The target was type III pantothenate kinase from Campylobacterales.

Target sequence: MILCDIGNSTAKFYNNGISKVMSIKEFQKFEPKDTVYFINVNPNFKRKLKGTLFFDLAPYFEINTLYSKELGVDRIAASCAINDGIVIDAGSAITVDMVNKNIHMGGFILPGITKYVEAYKSISSVLDVGLNSQVNLDKIPLNTRDAITYGVVNSVVLLVENIAKNRKIYITGGDGQFLSQFFKNAVYDKNLVFRSMLNVIKSKGL

Starting nanobody, numbered sequentially along the chain: DVQLQESGGGLVQAGGSLRLSCAASGSVSSLDMMGWWRQAPGKEREFVARILYNKYIELADSVKGRFTISIDSAENTLALQMNRLKPEDTAVYYCFAARGKTYWGQGTQVTVSS

Predicted structure:
Amino acid sequence: MILCDIGNSTAKFYNNGISKVMSIKEFQKFEPKDTVYFINVNPNFKRKLKGTLFFDLAPYFEINTLYSKELGVDRIAASCAINDGIVIDAGSAITVDMVNKNIHMGGFILPGITKYVEAYKSISSVLDVGLNSQVNLDKIPLNTRDAITYGVVNSVVLLVENIAKNRKIYITGGDGQFLSQFFKNAVYDKNLVFRSMLNVIKSKGL
Amino acid sequence: DVQLQESGGGLVQAGGSLRLSCAASGSVSSLDMMGWWRQAPGKEREFVARILYNKYIELADSVKGRFTISIDSAENTLALQMNRLKPEDTAVYYCFAARGKTYWGQGTQVTVSS
Repeated sequence: MILCDIGNSTAKFYNNGISKVMSIKEFQKFEPKDTVYFINVNPNFKRKLKGTLFFDLAPYFEINTLYSKELGVDRIAASCAINDGIVIDAGSAITVDMVNKNIHMGGFILPGITKYVEAYKSISSVLDVGLNSQVNLDKIPLNTRDAITYGVVNSVVLLVENIAKNRKIYITGGDGQFLSQFFKNAVYDKNLVFRSMLNVIKSKGL
Repeated sequence: DVQLQESGGGLVQAGGSLRLSCAASGSVSSLDMMGWWRQAPGKEREFVARILYNKYIELADSVKGRFTISIDSAENTLALQMNRLKPEDTAVYYCFAARGKTYWGQGTQVTVSS
């Protein structure tokens, strides 16, 4: 069973516990030999997939949500992977969604880590210093790199902790492993979305 | 909504044949997926055969070479031709369809006696 998560820059494939990444450019030419179940969050993706070996899972996700009908399939899939807690997808954007006893209670969106770094660079070359991956959040920063890192990380961490209380935090996405270290009660899971997709396929007989 | 109605189940001796049919309330060619699942007593429901986009056929390994799945556009039905039946093929057979939602028939009993 082959799964695909089509993002803005890459398509991530999952098959039998093994994941790999393909650029959107490479994906345009990729021809599968077996059924590929996919979700697509890229609004600019133009390849026609209907009527091929690609099967769109998006319509088959069911979510009990208080959010508007415009909730993206990526946030739906991530939220459906948990029964209770906070799910963070740290990708191109950082999405944070709360689930309480199988009800999606809403969430919020922040720029991704890369976009934060780009924003500082666009303000001034003095702020183009990158992040300190080992920043100490318990101390007020005394240099520019720590000051930027502290601001970015605490903007995510404190906002998430404000809604999480003692709930378990599930983190996925490319920057998820980095962010997970700053939460007391968090689990990093790079395959969270794929497990959600597998659950839908099994439960729906797809 | 798509309504599915199976027919053609029954009792047959081992080595025999049966043809299952599934009528759909809408055009079978407009569905994204149609197929057959089965459930034997005390077992989980298992995949038998499917057609994706009226084009791509997949069969479970246990039925390859014995079962054939097809769509009859004129009768607007999905068919399962079951040949060289074995006692382990005994199950309730469910018709299945997908187009934005999933739909199941009520099932038809197939019993293969030795």

All structures and binding effects described here were inferred by computation, not observed in experiments.

## Variant 1: positions 33 and 52

The variant with tyrosine in place of the binder's Met33 and phenylalanine in place of its Leu52 showed a large predicted loss in affinity. In the parent, the best design so far, Met33 of CDR1 lay against target Phe55 and Leu206, and Leu52 of CDR2 against target Leu53 and Phe55. The variant could not be placed reliably on the target. Two added rings may have crowded this hydrophobic patch.

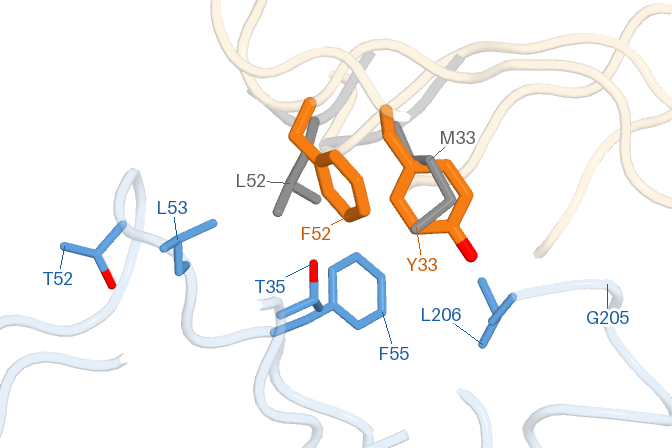
Tyr33 and Phe52 overlaid on the parent's pose near target Leu53, Phe55 and Leu206, with old side chains gray, new ones orange and target residues blue. Each close-up shows one of several predicted models, with close polar atoms joined by dashes; a bond that most other predictions lack is treated as absent in the text.

## Variant 2: positions 50 and 99

For glutamate in place of Arg50 and isoleucine in place of Arg99, predicted binding worsened greatly. The binder's Arg50, in CDR2, had hydrogen-bonded to target Thr35, Tyr37 and the backbone of Leu206, whereas Arg99 in CDR3 only grazed target Tyr60. No dependable binding geometry emerged. Glutamate is shorter, oppositely charged and unable to donate those bonds, making it the likelier cause.

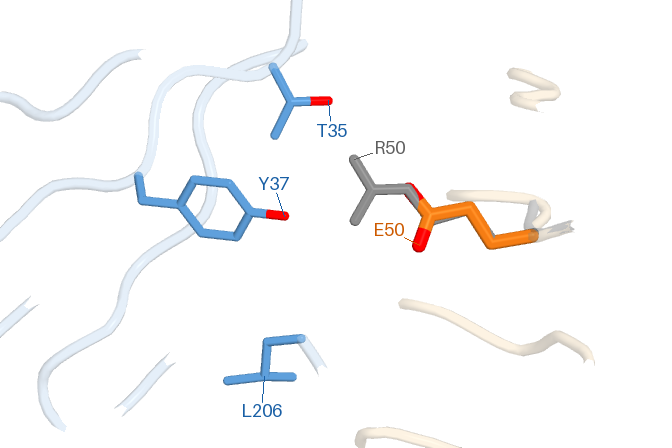
Glu50 overlaid on the parent's pose near target Thr35, Tyr37 and Leu206.

## Variant 3: positions 96 and 99

The predicted effect of leucine in place of Phe96 and threonine in place of Arg99 was much weaker binding. The binder's Phe96, in CDR3, had rested on target Gly205 and Leu206. Glycine leaves its backbone exposed, and a flat ring may cover it better than leucine can. The variant's position was uncertain, however, and the loss of Arg99 could also have mattered.

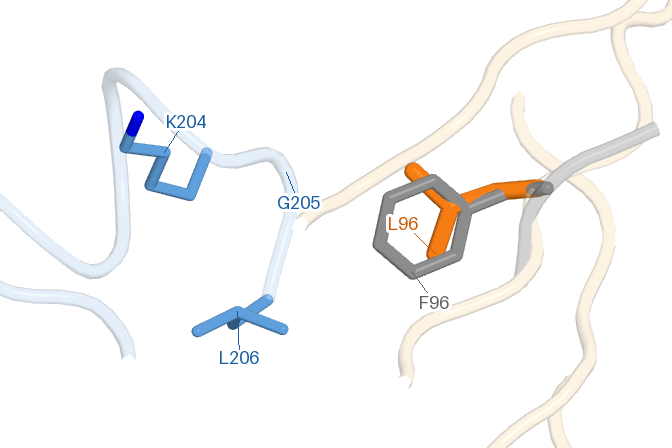
Leucine in place of Phe96 beside target Lys204, Gly205 and Leu206.

## Variant 4: positions 50 and 52

When proline in place of Arg50 and phenylalanine in place of Leu52 were modeled, the complex was severely destabilized, with no well-defined arrangement. Proline could supply none of arginine's hydrogen bonds and may have distorted the binder's strand. Phenylalanine also added bulk where leucine had met target Leu53 and Phe55.

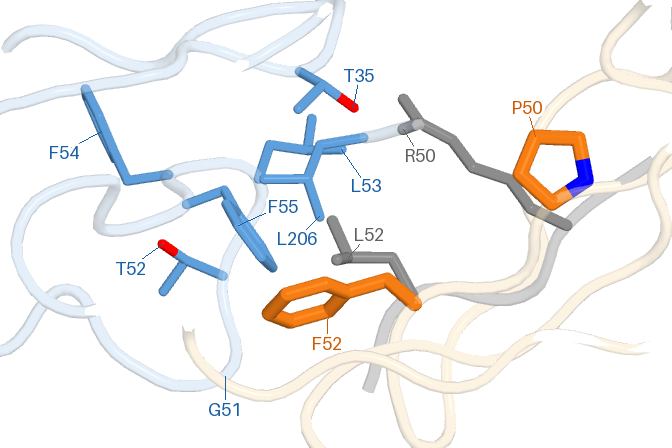
Pro50 and Phe52 overlaid on the parent's pose near target Thr35, Leu53, Phe55 and Leu206.

## Variant 5: positions 98 and 100

The variant with proline in place of Ala98 and tyrosine in place of Gly100 showed a large computed loss in affinity. Both CDR3 residues had engaged target Tyr60, alanine by packing and glycine through a backbone hydrogen bond. The model gave no trustworthy replacement contacts. Proline restricts the backbone and tyrosine lacks glycine's flexibility, so either could have reshaped the loop.

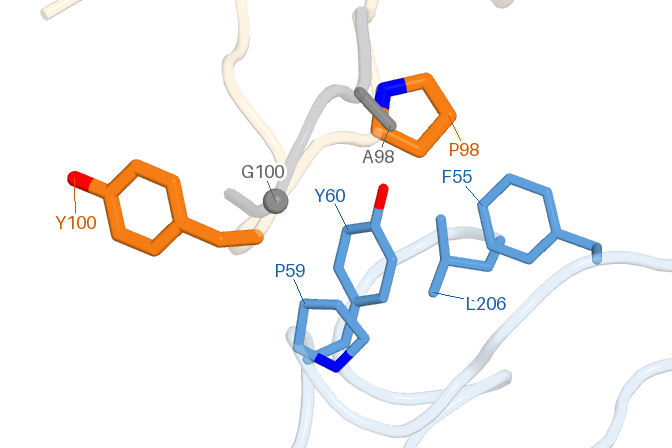
Pro98 and Tyr100 overlaid on the parent's pose near target Pro59 and Tyr60.

## Variant 6: positions 52 and 53

With valine in place of Leu52 and phenylalanine in place of Tyr53, predicted binding worsened sharply and the binder's placement became unclear. Its Tyr53, in CDR2, had lain along the target loop of Lys50, Gly51 and Thr52. Valine may have fallen short of target Leu53 and Phe55, or the tyrosine hydroxyl may have suited the polar loop, although it had shown no hydrogen bond.

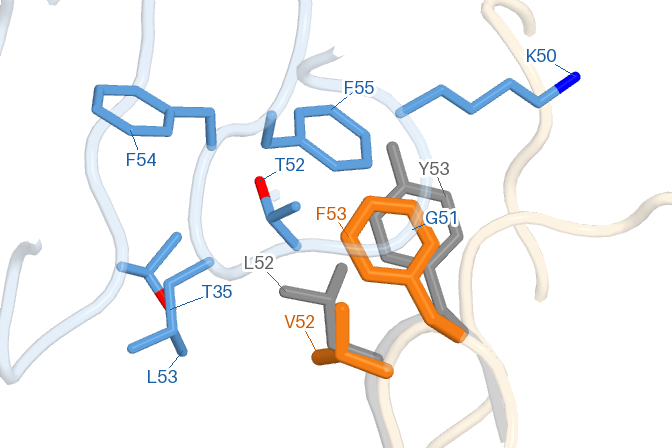
Val52 and Phe53 overlaid on the parent's pose near target Lys50 through Phe55.

## Variant 7: positions 52 and 102

Aspartate in place of Leu52 and asparagine in place of Thr102 were expected to make binding much weaker. The binder's Thr102, in CDR3, had touched target Tyr60, Lys204 and Leu206. No convincing complex was found. Burying a charge against target Leu53 and Phe55 would plausibly be costly, and asparagine lacks threonine's methyl group for packing.

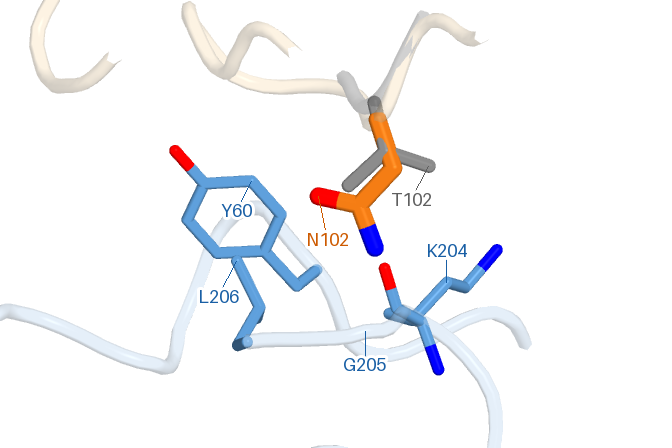
Asn102 overlaid on the parent's pose near target Tyr60, Lys204 and Leu206.

## Variant 8: positions 53 and 100

When asparagine in place of Tyr53 and proline in place of Gly100 were modeled, the complex was greatly destabilized and its geometry unresolved. Asparagine offered less surface to the target's Lys50 loop. Proline, lacking an amide hydrogen and much stiffer than glycine, may have disrupted the backbone bond to target Tyr60.

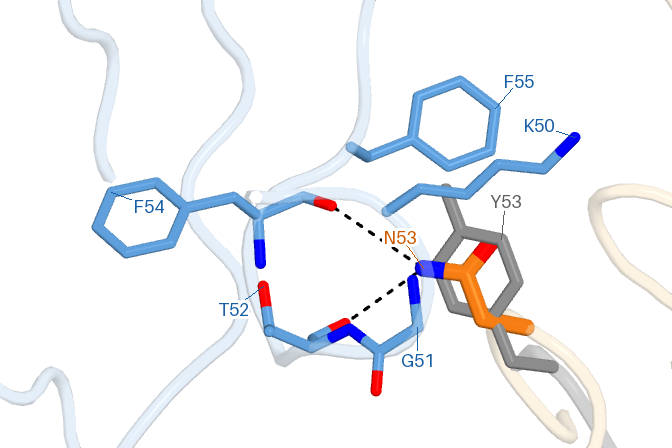
Asparagine in place of Tyr53 beside target Lys50, Gly51 and Thr52.

## Variant 9: positions 50 and 96

The variant with serine in place of Arg50 and tyrosine in place of Phe96 showed a steep predicted loss in affinity and could not be positioned with assurance. Serine was probably too short to reach arginine's partners, while tyrosine added a hydroxyl near target Gly205 and Leu206 that may have lacked room or a partner.

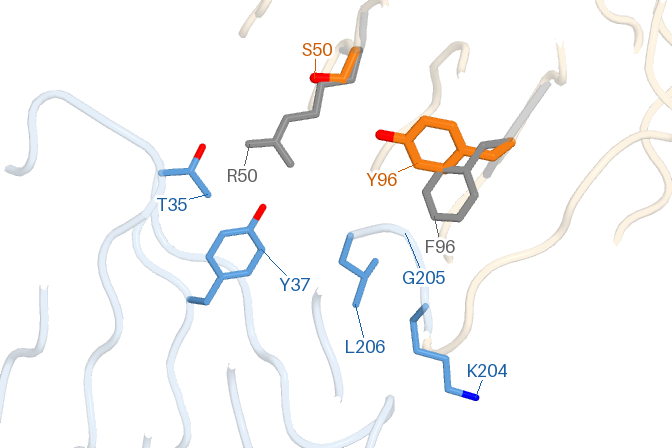
Ser50 and Tyr96 overlaid on the parent's pose near target Thr35, Tyr37, Gly205 and Leu206.

## Variant 10: positions 29 and 56

For aspartate in place of Ser29 and phenylalanine in place of Tyr56, predicted binding improved. Binder position 29, in CDR1, made no persistent target contact before or after. In CDR2, Phe56 lay against target Thr52 and Leu53 as tyrosine had, suggesting that the hydroxyl was dispensable. The binder's Tyr53 lost its contact with target Thr52. These contacts did not explain the gain, and neither substitution was tested alone. This variant became the parent.

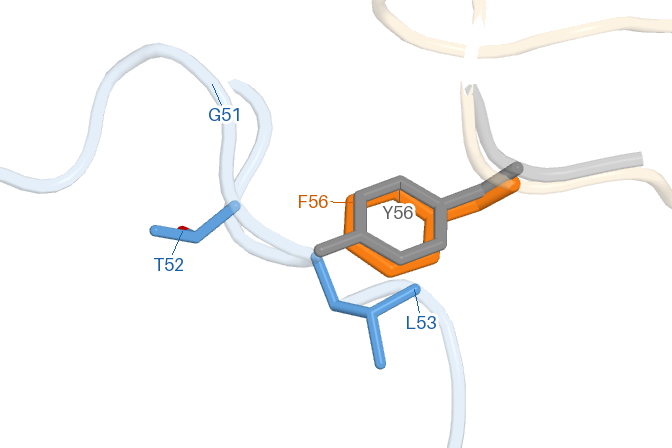
Phenylalanine in place of Tyr56 beside target Gly51, Thr52 and Leu53.

## Variant 11: positions 53 and 56

The computed effect of arginine in place of Tyr53 and tyrosine in place of Phe56 was far weaker binding, and the modeled complex was ill-defined. Tyrosine at binder position 56 had been accommodated in the starting design, so suspicion fell mainly on Arg53. It replaced the ring lying on target Lys50 and Gly51 with a positive charge that the lysine could repel.

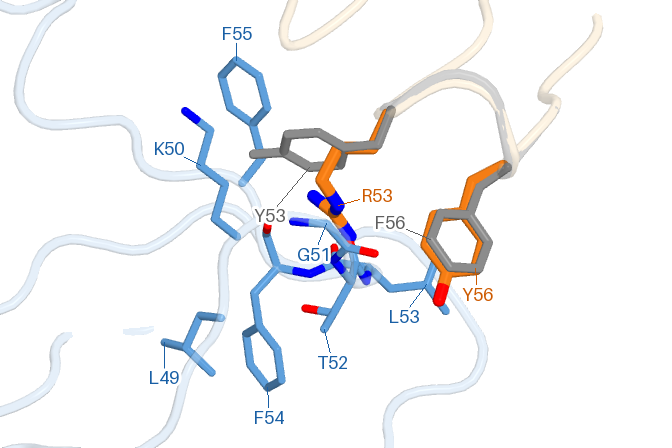
Arg53 and Tyr56 overlaid on the parent's pose near target Lys50, Gly51, Thr52 and Leu53.

## Variant 12: positions 33 and 56

When valine in place of Met33 and leucine in place of Phe56 were modeled, the complex was strongly destabilized, leaving no reliable contacts to inspect. Both substitutions kept the binder hydrophobic but made it smaller, perhaps loosening the fit against target Phe55 at one site and target Thr52 and Leu53 at the other.

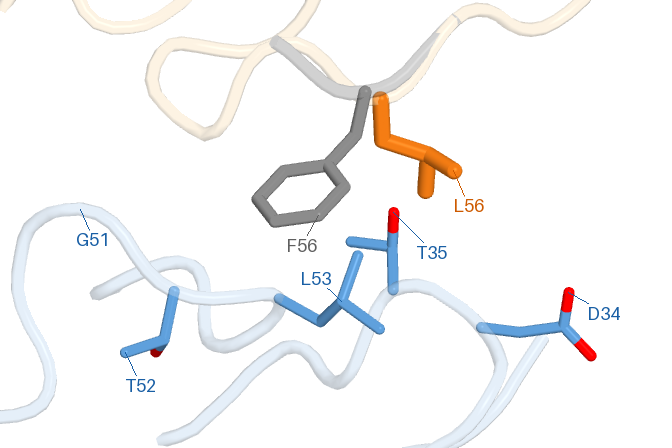
Leucine in place of Phe56 beside target Thr52 and Leu53.

## Variant 13: positions 32 and 50

The variant with tyrosine in place of Asp32 and tryptophan in place of Arg50 showed a large predicted loss in affinity, without a credible docking arrangement. The binder's Asp32, in CDR1, had only brushed target Lys50, Phe55 and Tyr60. In this parent, Arg50 hydrogen-bonded to target Tyr37 and the Leu206 backbone, links that a rigid, uncharged indole was unlikely to reproduce.

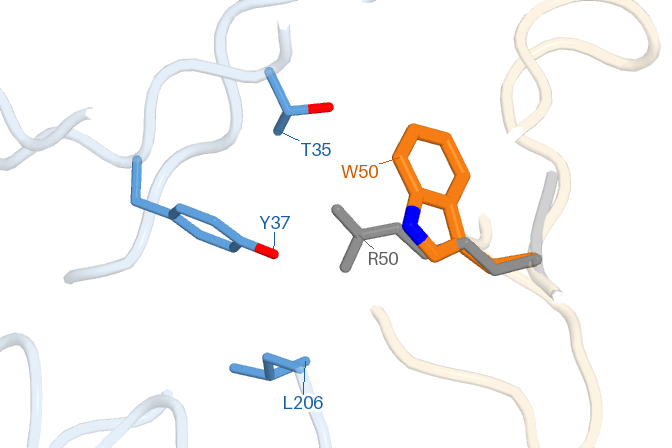
Trp50 overlaid on the parent's pose near target Thr35, Tyr37 and Leu206.

## Variant 14: positions 33 and 58

With isoleucine in place of Met33 and serine in place of Glu58, predicted binding improved greatly. The binder's Ile33 kept methionine's contact with target Phe55 but not that with Leu206. In CDR2, Glu58 had skimmed target Thr35, whereas serine made no lasting contact. Isoleucine may have combined suitable size with greater rigidity, or removing glutamate may have spared an unpartnered charge at the interface edge. The contacts could not settle this. Both substitutions were carried into the new parent.

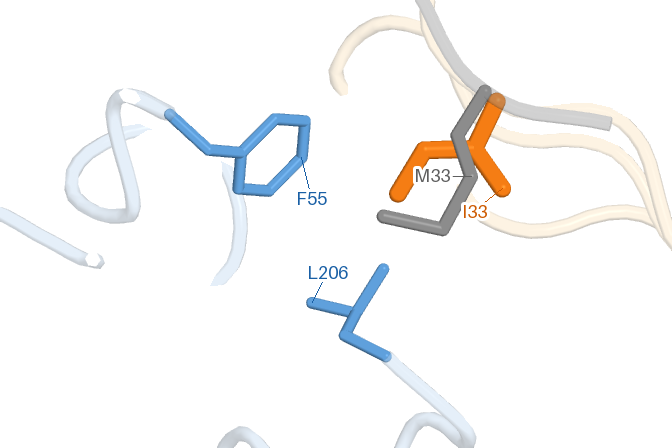
Isoleucine in place of Met33 beside target Phe55 and Leu206.

## Variant 15: positions 52 and 55

Phenylalanine in place of Leu52 and arginine in place of Lys55 were expected to make binding much weaker. In CDR2, Arg55 preserved lysine's hydrogen bond to the backbone of target Gly51. The binder's Phe52 still touched target Phe55 but exchanged Leu53 for Thr35 and Tyr37, and the binder's Arg50 lost its hydrogen bond to Thr35. The ring may have intruded on arginine's site, consistent with the earlier Phe52 variants, although it was never tested alone.

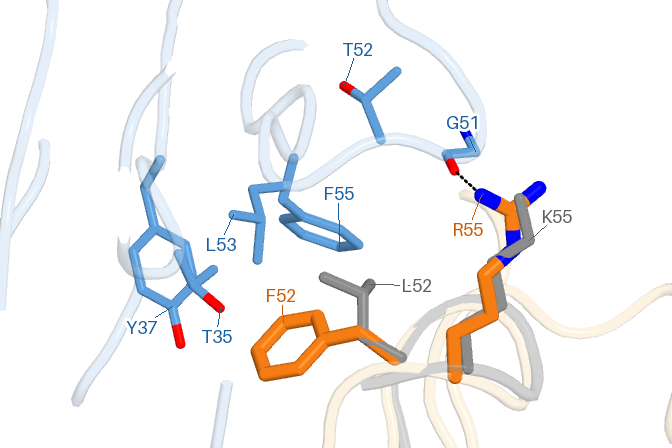
Phe52 and Arg55 near target Thr35, Tyr37, Gly51, Leu53 and Phe55.

## The design and its target

The best design was variant 14, carrying Asp29, Ile33, Phe56 and Ser58. Its predicted binding was far better than the starting design's, with moderate confidence in the interface.

Final sequence: DVQLQESGGGLVQAGGSLRLSCAASGSVDSLDIMGWWRQAPGKEREFVARILYNKFISLADSVKGRFTISIDSAENTLALQMNRLKPEDTAVYYCFAARGKTYWGQGTQVTVSS

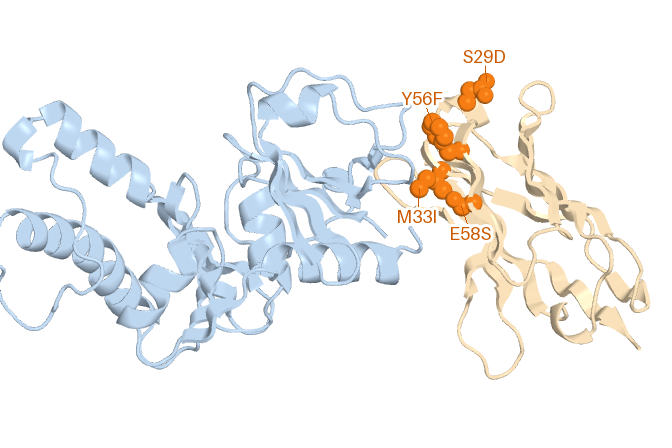
The whole final complex, with the target pale blue, the binder pale orange and side chains that differ from the start as orange spheres.

Because substitutions came in pairs, preferences at single positions remained inferences. The predictions favored medium-sized aliphatic residues, Ile33 and Leu52, against the target's Phe55 patch. They favored aromatic rings in Tyr53 and Phe56 along target Lys50 through Leu53, and in Phe96 and framework Trp37 at target Gly205. Long hydrogen-bond donors suited the polar sites, with Arg50 reaching target Thr35 and Lys55 reaching the Gly51 backbone. Small CDR3 residues, Ala98, Gly100 and Thr102, fitted around target Tyr60.

The predictions argued against replacing the binder's Arg50, putting rings or valine at positions 33 and 52, burying a charge at 52, exchanging Tyr53 or Phe96, and introducing proline or bulk at 98 and 100. The binder's Arg99 ended near the like charge of target Lys50, but both variants that replaced it were predicted to bind far worse, so the models gave no support for removing it.